User: What is the target?

Model: It is an FAD-binding FR-type domain-containing protein from Pseudomonadota.

User: Where does this 63-residue minibinder sit on it?

Target: MTNKDIIFEEKAEIVDQVKFESDQFVTIVKAEKSSQTAKPGQFAFVECGGDTLLRRPLSYLRSSKEDGTVEFMYKTVGQGLESLSQLKKGDAIKIMGPIGNGFTIPSGKESAILIGGGVGIPPVLFMGEEIKETKHGINLVAFFGSEIPFPFETCDSNLDMPGTDLSVNKTIDDMEKLSIPCRLSSQAGYEGCHLGYVTELAKSFIETLSDAEKTETIIYACGPESMLEAVAKLAKEDQLDCVLSLEEYMACAIGGCAGCTVKVLEDGHERMKRVCVDGPVFDAEQLYF

Starting binder: STREAFREFAEENAGLSIAELERLNQDFLDELLRSDDPDEKAAFIREAIFAAIMVDQKAAAQQ

Model: Mainly through helices 2 and 3, it covers the target's hydrophobic F45 and M96, the stretch from T52 to P57, and the region around R274 and C276. All structures and binding effects here are computed, not measured.

User: What do L29N and I49K do? The binder's L29 rests on target F45, R55 and M96, and its I49 on F45 and P57.

Model: Predicted binding is weaker. N29 adds a hydrogen bond to target R55 and K49 reaches target F43, but polar groups probably suit this greasy patch poorly.

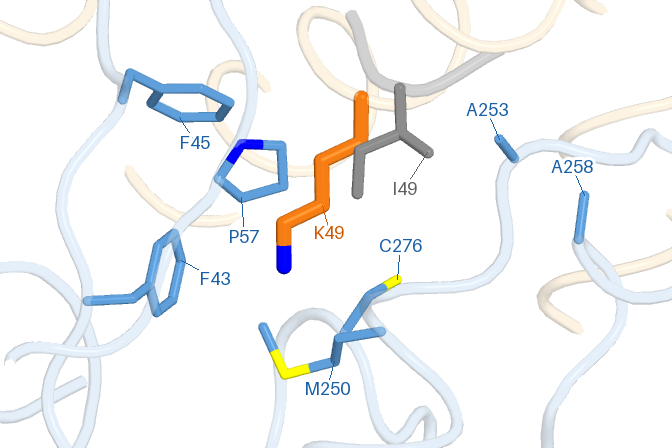
I49K near target F43, F45 and P57, with the old side chain gray, the new one orange and target residues blue. Throughout, dashed lines are the polar contacts of just the one model drawn; a bond that most other predictions lack is treated as absent in the text.

User: What about L29R, I45L and I49G? All three original residues touch target F45, and I45 also meets C276.

Model: This mutant is expected to reduce affinity sharply. No reliable pose emerges, though adding charge and removing a side chain could both disrupt hydrophobic packing.

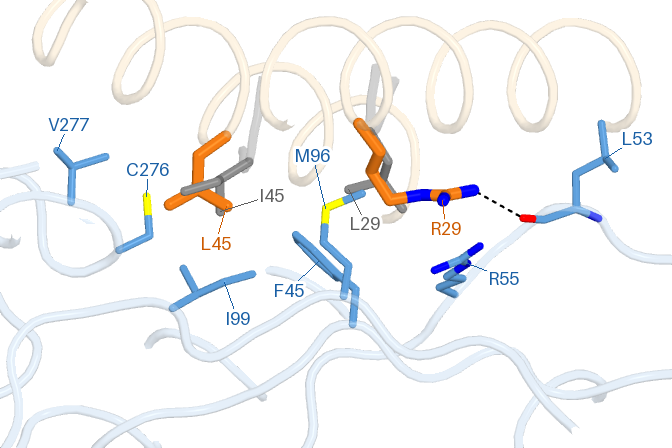
I45L and L29R near target F45, R55 and M96.

User: And R3K, A42L and I45F? R3 grazes target C257, A42 sits against target R274 and V277, and I45 lies on target F45 and C276.

Model: They are predicted to be very damaging. The binder's placement becomes uncertain, perhaps because two larger side chains crowd helix 3 away.

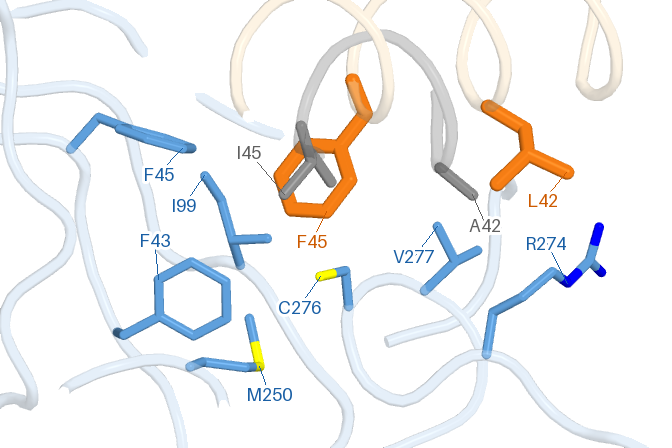
I45F and A42L near target F45, R274 and V277.

User: In helix 2, N25 touches target L54 and hydrogen-bonds to the backbone of target R55. How does N25R fare?

Model: Predicted binding is far weaker, with no dependable pose. A long, positive side chain may fit badly beside the target's R55 and R56.

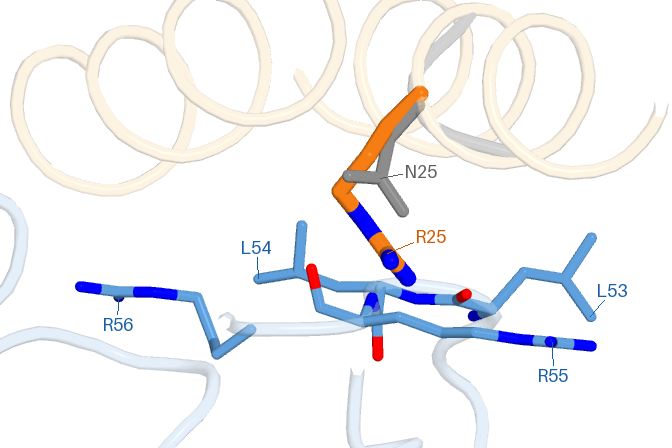
N25R laid onto the baseline's pose, near target L54, R55 and R56.

User: What about K41Q and M54R in helix 3? K41 only brushes target M1, T2, D5 and V277, while M54 has no stable contact.

Model: The pair is expected to enhance affinity and becomes the baseline. Q41 hydrogen-bonds to target N3, a plausible contribution, while R54 makes no lasting contact.

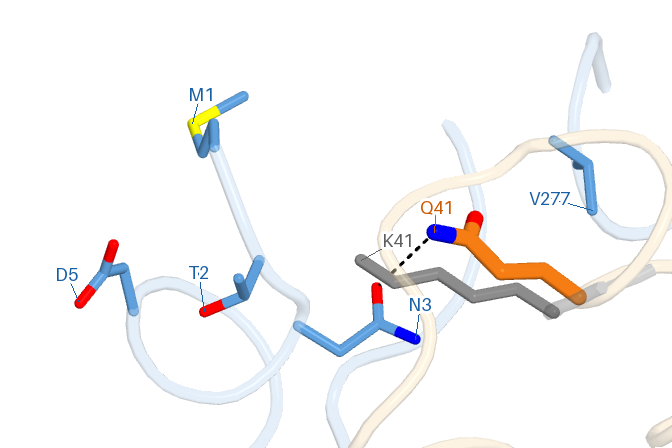
K41Q near target N3, D5 and V277.

User: Suppose R3S, D39E and Q41F follow. R3 skims target G255, D39 forms a salt bridge with target R274, and Q41 has its bond to N3.

Model: They are expected to hurt badly, and the model finds no convincing arrangement. Phenylalanine cannot make that hydrogen bond, and a longer acid may misalign the salt bridge, but their effects cannot be separated.

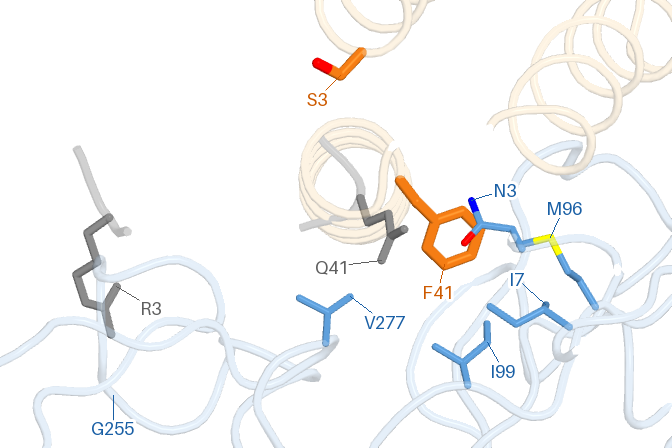
Q41F and R3S near target N3, V277 and G255.

User: What if Q41, bonded to target N3, alone reverts through Q41K?

Model: Predicted binding is weaker. Lysine loses the bond and only grazes target V277, suggesting that glutamine matters in its own right. Q41 stays.

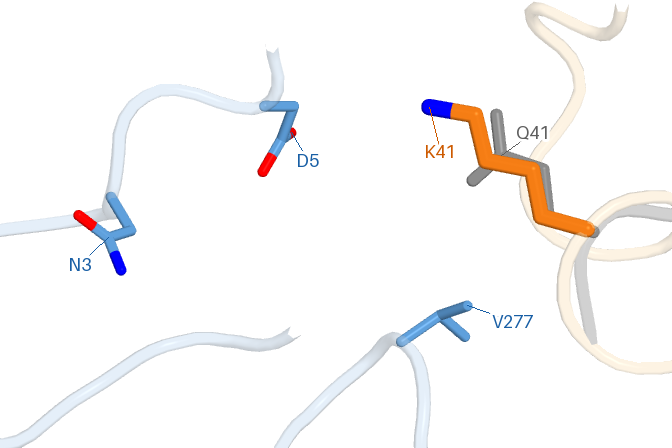
Q41K near target N3, D5 and V277.

User: How about R7E, Q26E and A52M? R7 has no persistent contact, Q26 touches target L53 and bonds to its backbone, and A52 meets target L54.

Model: Together they are predicted to be advantageous, and all enter the baseline. E26 forms a salt bridge with target R55, M52 spreads across target L54, R56 and P57, and binder V55 gains target Q79. E7 stays off the interface. Charge pairing and fuller packing may both contribute.

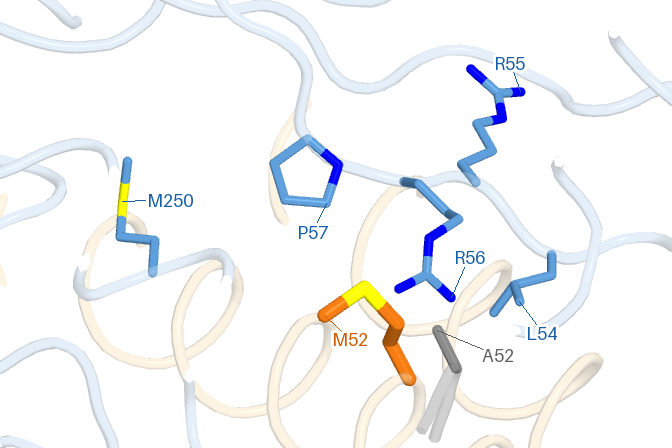
A52M near target L54, R56 and P57.

User: And T2S, L29F and I45V? T2 touches target G259, while L29 and I45 flank target F45.

Model: Predicted binding is much weaker. S2 hydrogen-bonds to target T261, and F29 and V45 still reach F45, but the binder shifts, losing N25's backbone bond and the packing of its A48 and V55. Reshaping the central side chains may unseat it.

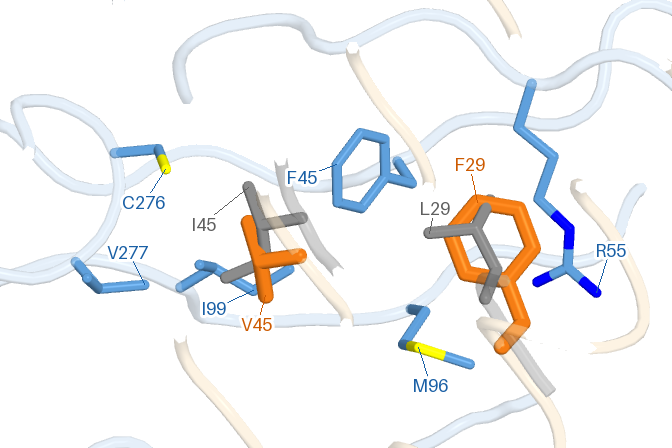
I45V and L29F near target F45, M96 and C276.

User: What of D36N, I49G and A59I? D36, in a loop, has no steady partner, I49 lies against target F45 and M250, and A59 meets target Q79.

Model: A large drop in affinity is expected. N36 reaches target K4 and I59 keeps Q79, but G49 only grazes target A258. The binder moves and loses the same N25, A48 and V55 contacts, possibly because glycine leaves a gap and loosens the helix.

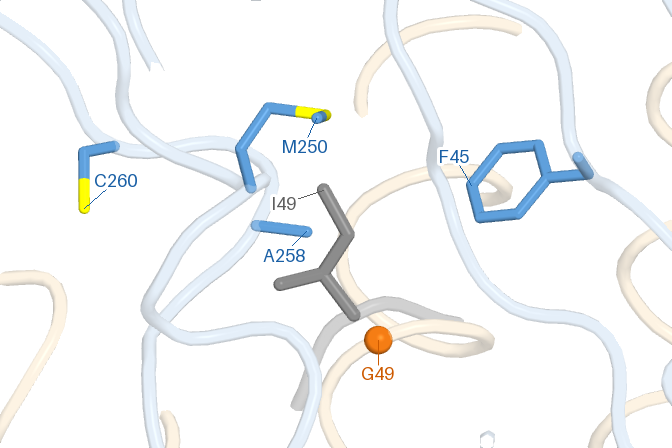
I49G near target F45, M250 and A258.

User: Consider E22D, A42V and I49V. E22 hydrogen-bonds to target T52 and touches L54, A42 meets target R274 and V277, and I49 meets target F45 and M250.

Model: These are predicted to be highly damaging. With no trustworthy pose, shortened reach at 22 and 49 or crowding at 42 are only guesses.

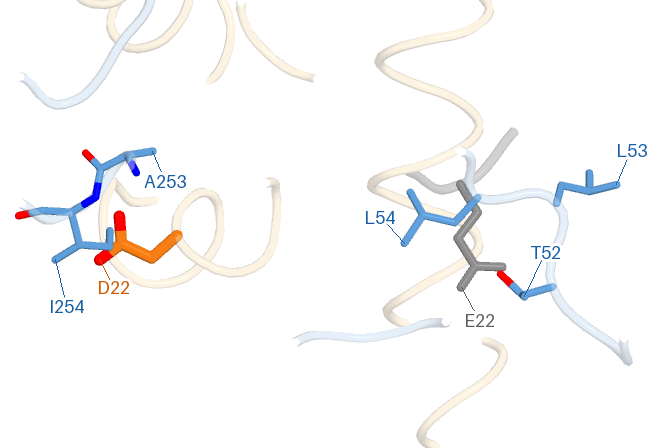
E22D laid onto the baseline's pose, near target T52, L53 and L54.

User: What does N25Q do, given asparagine's contacts with target L54 and the R55 backbone?

Model: It is expected to help and joins the baseline. Q25 keeps the backbone bond and packs against R55 instead of L54. Binder T2 also gains target C257 and C260, and binder L33 gains target F8. Glutamine probably offers useful reach without arginine's charge.

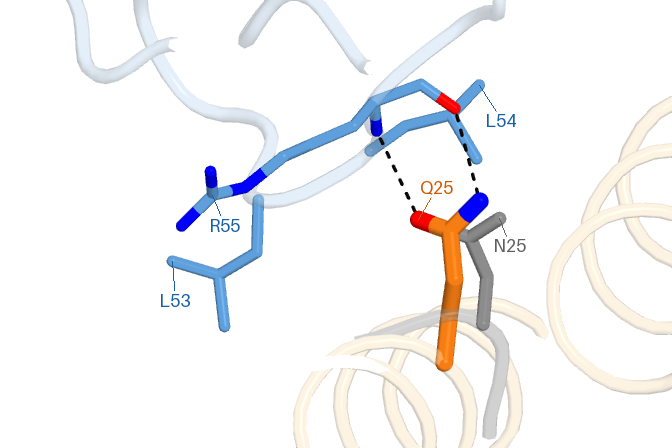
N25Q near target L53, L54 and R55.

User: And L29A with L33A? L29 covers target F45, R55 and M96, and L33 covers target F8 and E9.

Model: They are expected to reduce affinity. A29 loses F45, A33 just brushes M96, and binder E26 ends up near the like-charged target E9. Lost hydrophobic coverage is a likely cause.

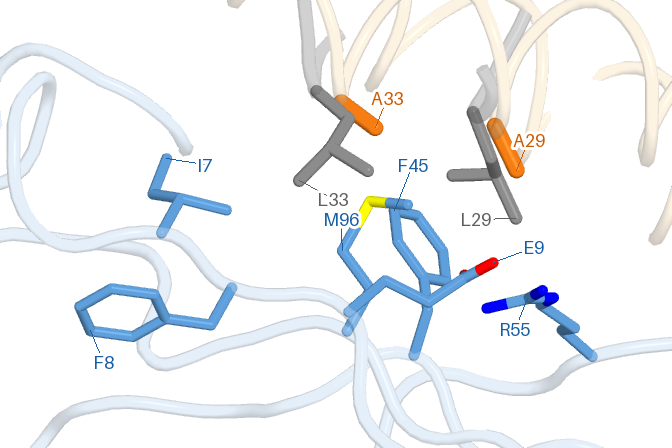
L29A and L33A near target F8, F45 and M96.

User: How do E22K and I49V fare? E22 bonds to target T52 and the L53 backbone, and I49 rests on target F45.

Model: Predicted binding is far weaker. K22 bonds to the backbone of target D51 instead, and V49 keeps F45 while adding target Y249 and C252. The binder slides, losing contacts with target M96, F8 and A253, so the new contacts seem to be poor replacements.

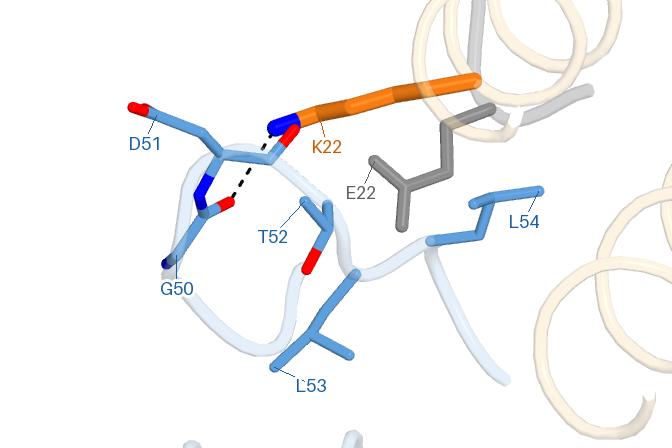
E22K near target D51, T52 and L54.

User: What about R3W and E22M? R3 lightly touches target C257, and E22 has those bonds to T52 and L53.

Model: This mutant is expected to hurt. W3 meets target A258, and M22 lies along target T52, L53 and L54 without either hydrogen bond. Packing may not make up for them, although W3 could share the blame.

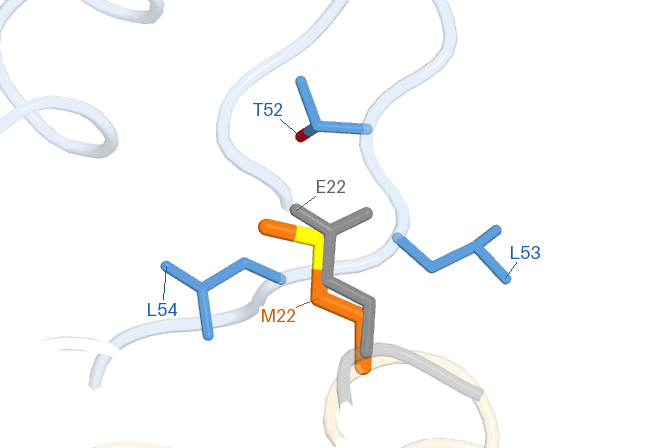
E22M near target T52, L53 and L54.

User: And L29I, I45H and I49S? All three original residues contact target F45, with I45 also reaching I99 and C276.

Model: They are expected to reduce affinity greatly. I29 keeps leucine's partners, H45 trades target I99 for F43, and S49 leaves F45 for target A258. Binder A48 loses F45 too, and contacts with target C257 and F8 disappear. Polar side chains probably cover this surface badly.

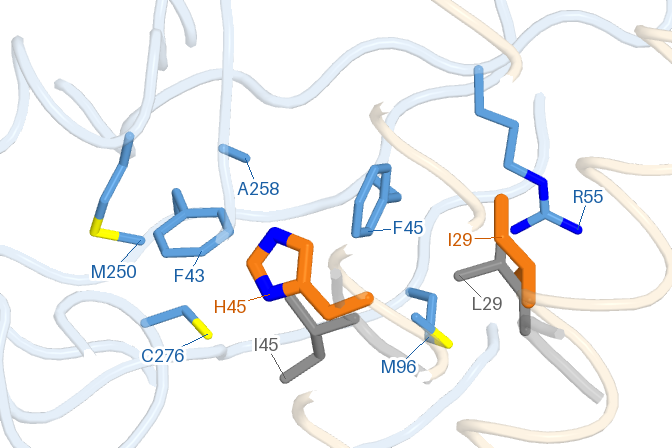
I45H and L29I near target F43, F45 and M96.

User: What does L29Y do alone, where leucine meets target F45, R55 and M96?

Model: It is predicted to be damaging. Y29 touches the same residues and binder Q41 meets target N3, but binder Q25 stops packing against R55 and binder T2 loses target C257. Leucine's shape may simply seat the helix better.

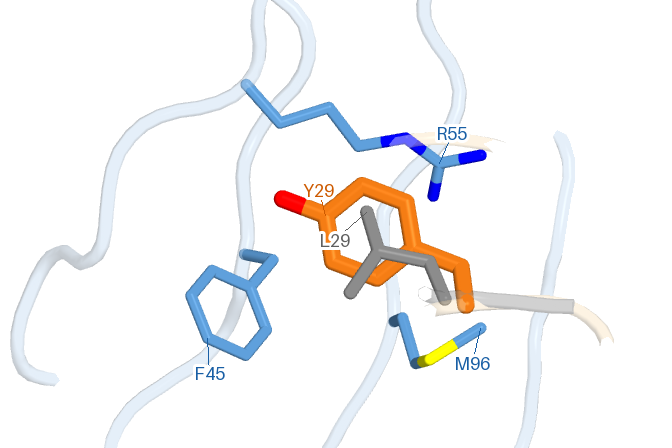
L29Y near target F45, R55 and M96.

User: Which design comes out best overall?

Model: The baseline carrying R7E, N25Q, Q26E, K41Q, A52M and M54R. Its predicted binding is far stronger than the starting binder's, and its interface is modelled with confidence.

Final binder: STREAFEEFAEENAGLSIAELERLQEDFLDELLRSDDPDEQAAFIREAIFAMIRVDQKAAAQQ

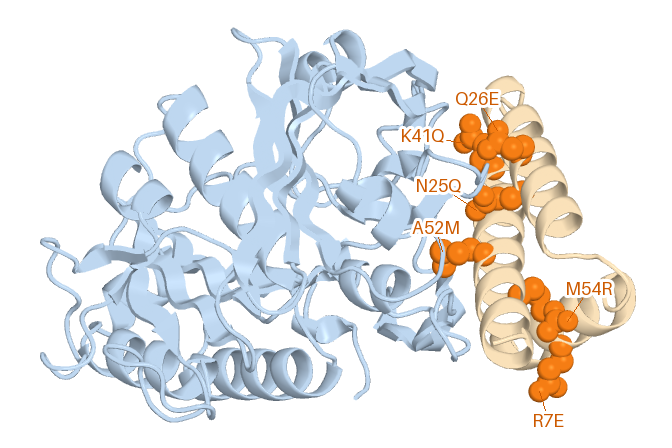
The final complex, with the target pale blue, the binder pale orange and side chains that differ from the start as orange spheres.

User: So what does this target want from a binder?

Model: The predictions favor an aliphatic center, with binder L29, I45, A48 and I49 around target F45, binder L32 and L33 over target M96 and F8, and binder M52 along target L54 to P57. Around it, they favor neutral Q25 at the backbone of target R55, E22 bonding to target T52, and binder acids E26, D39 and D56 paired with target R55, R274 and R56. Glutamine is preferred to lysine at binder position 41, though its bond to target N3 does not appear consistently.

They disfavor arginine at binder position 25 and tyrosine at 29. Polar or smaller residues in the center, bulk at 42 and replacing E22 also look worth avoiding, with less certainty because those substitutions only appear in combination.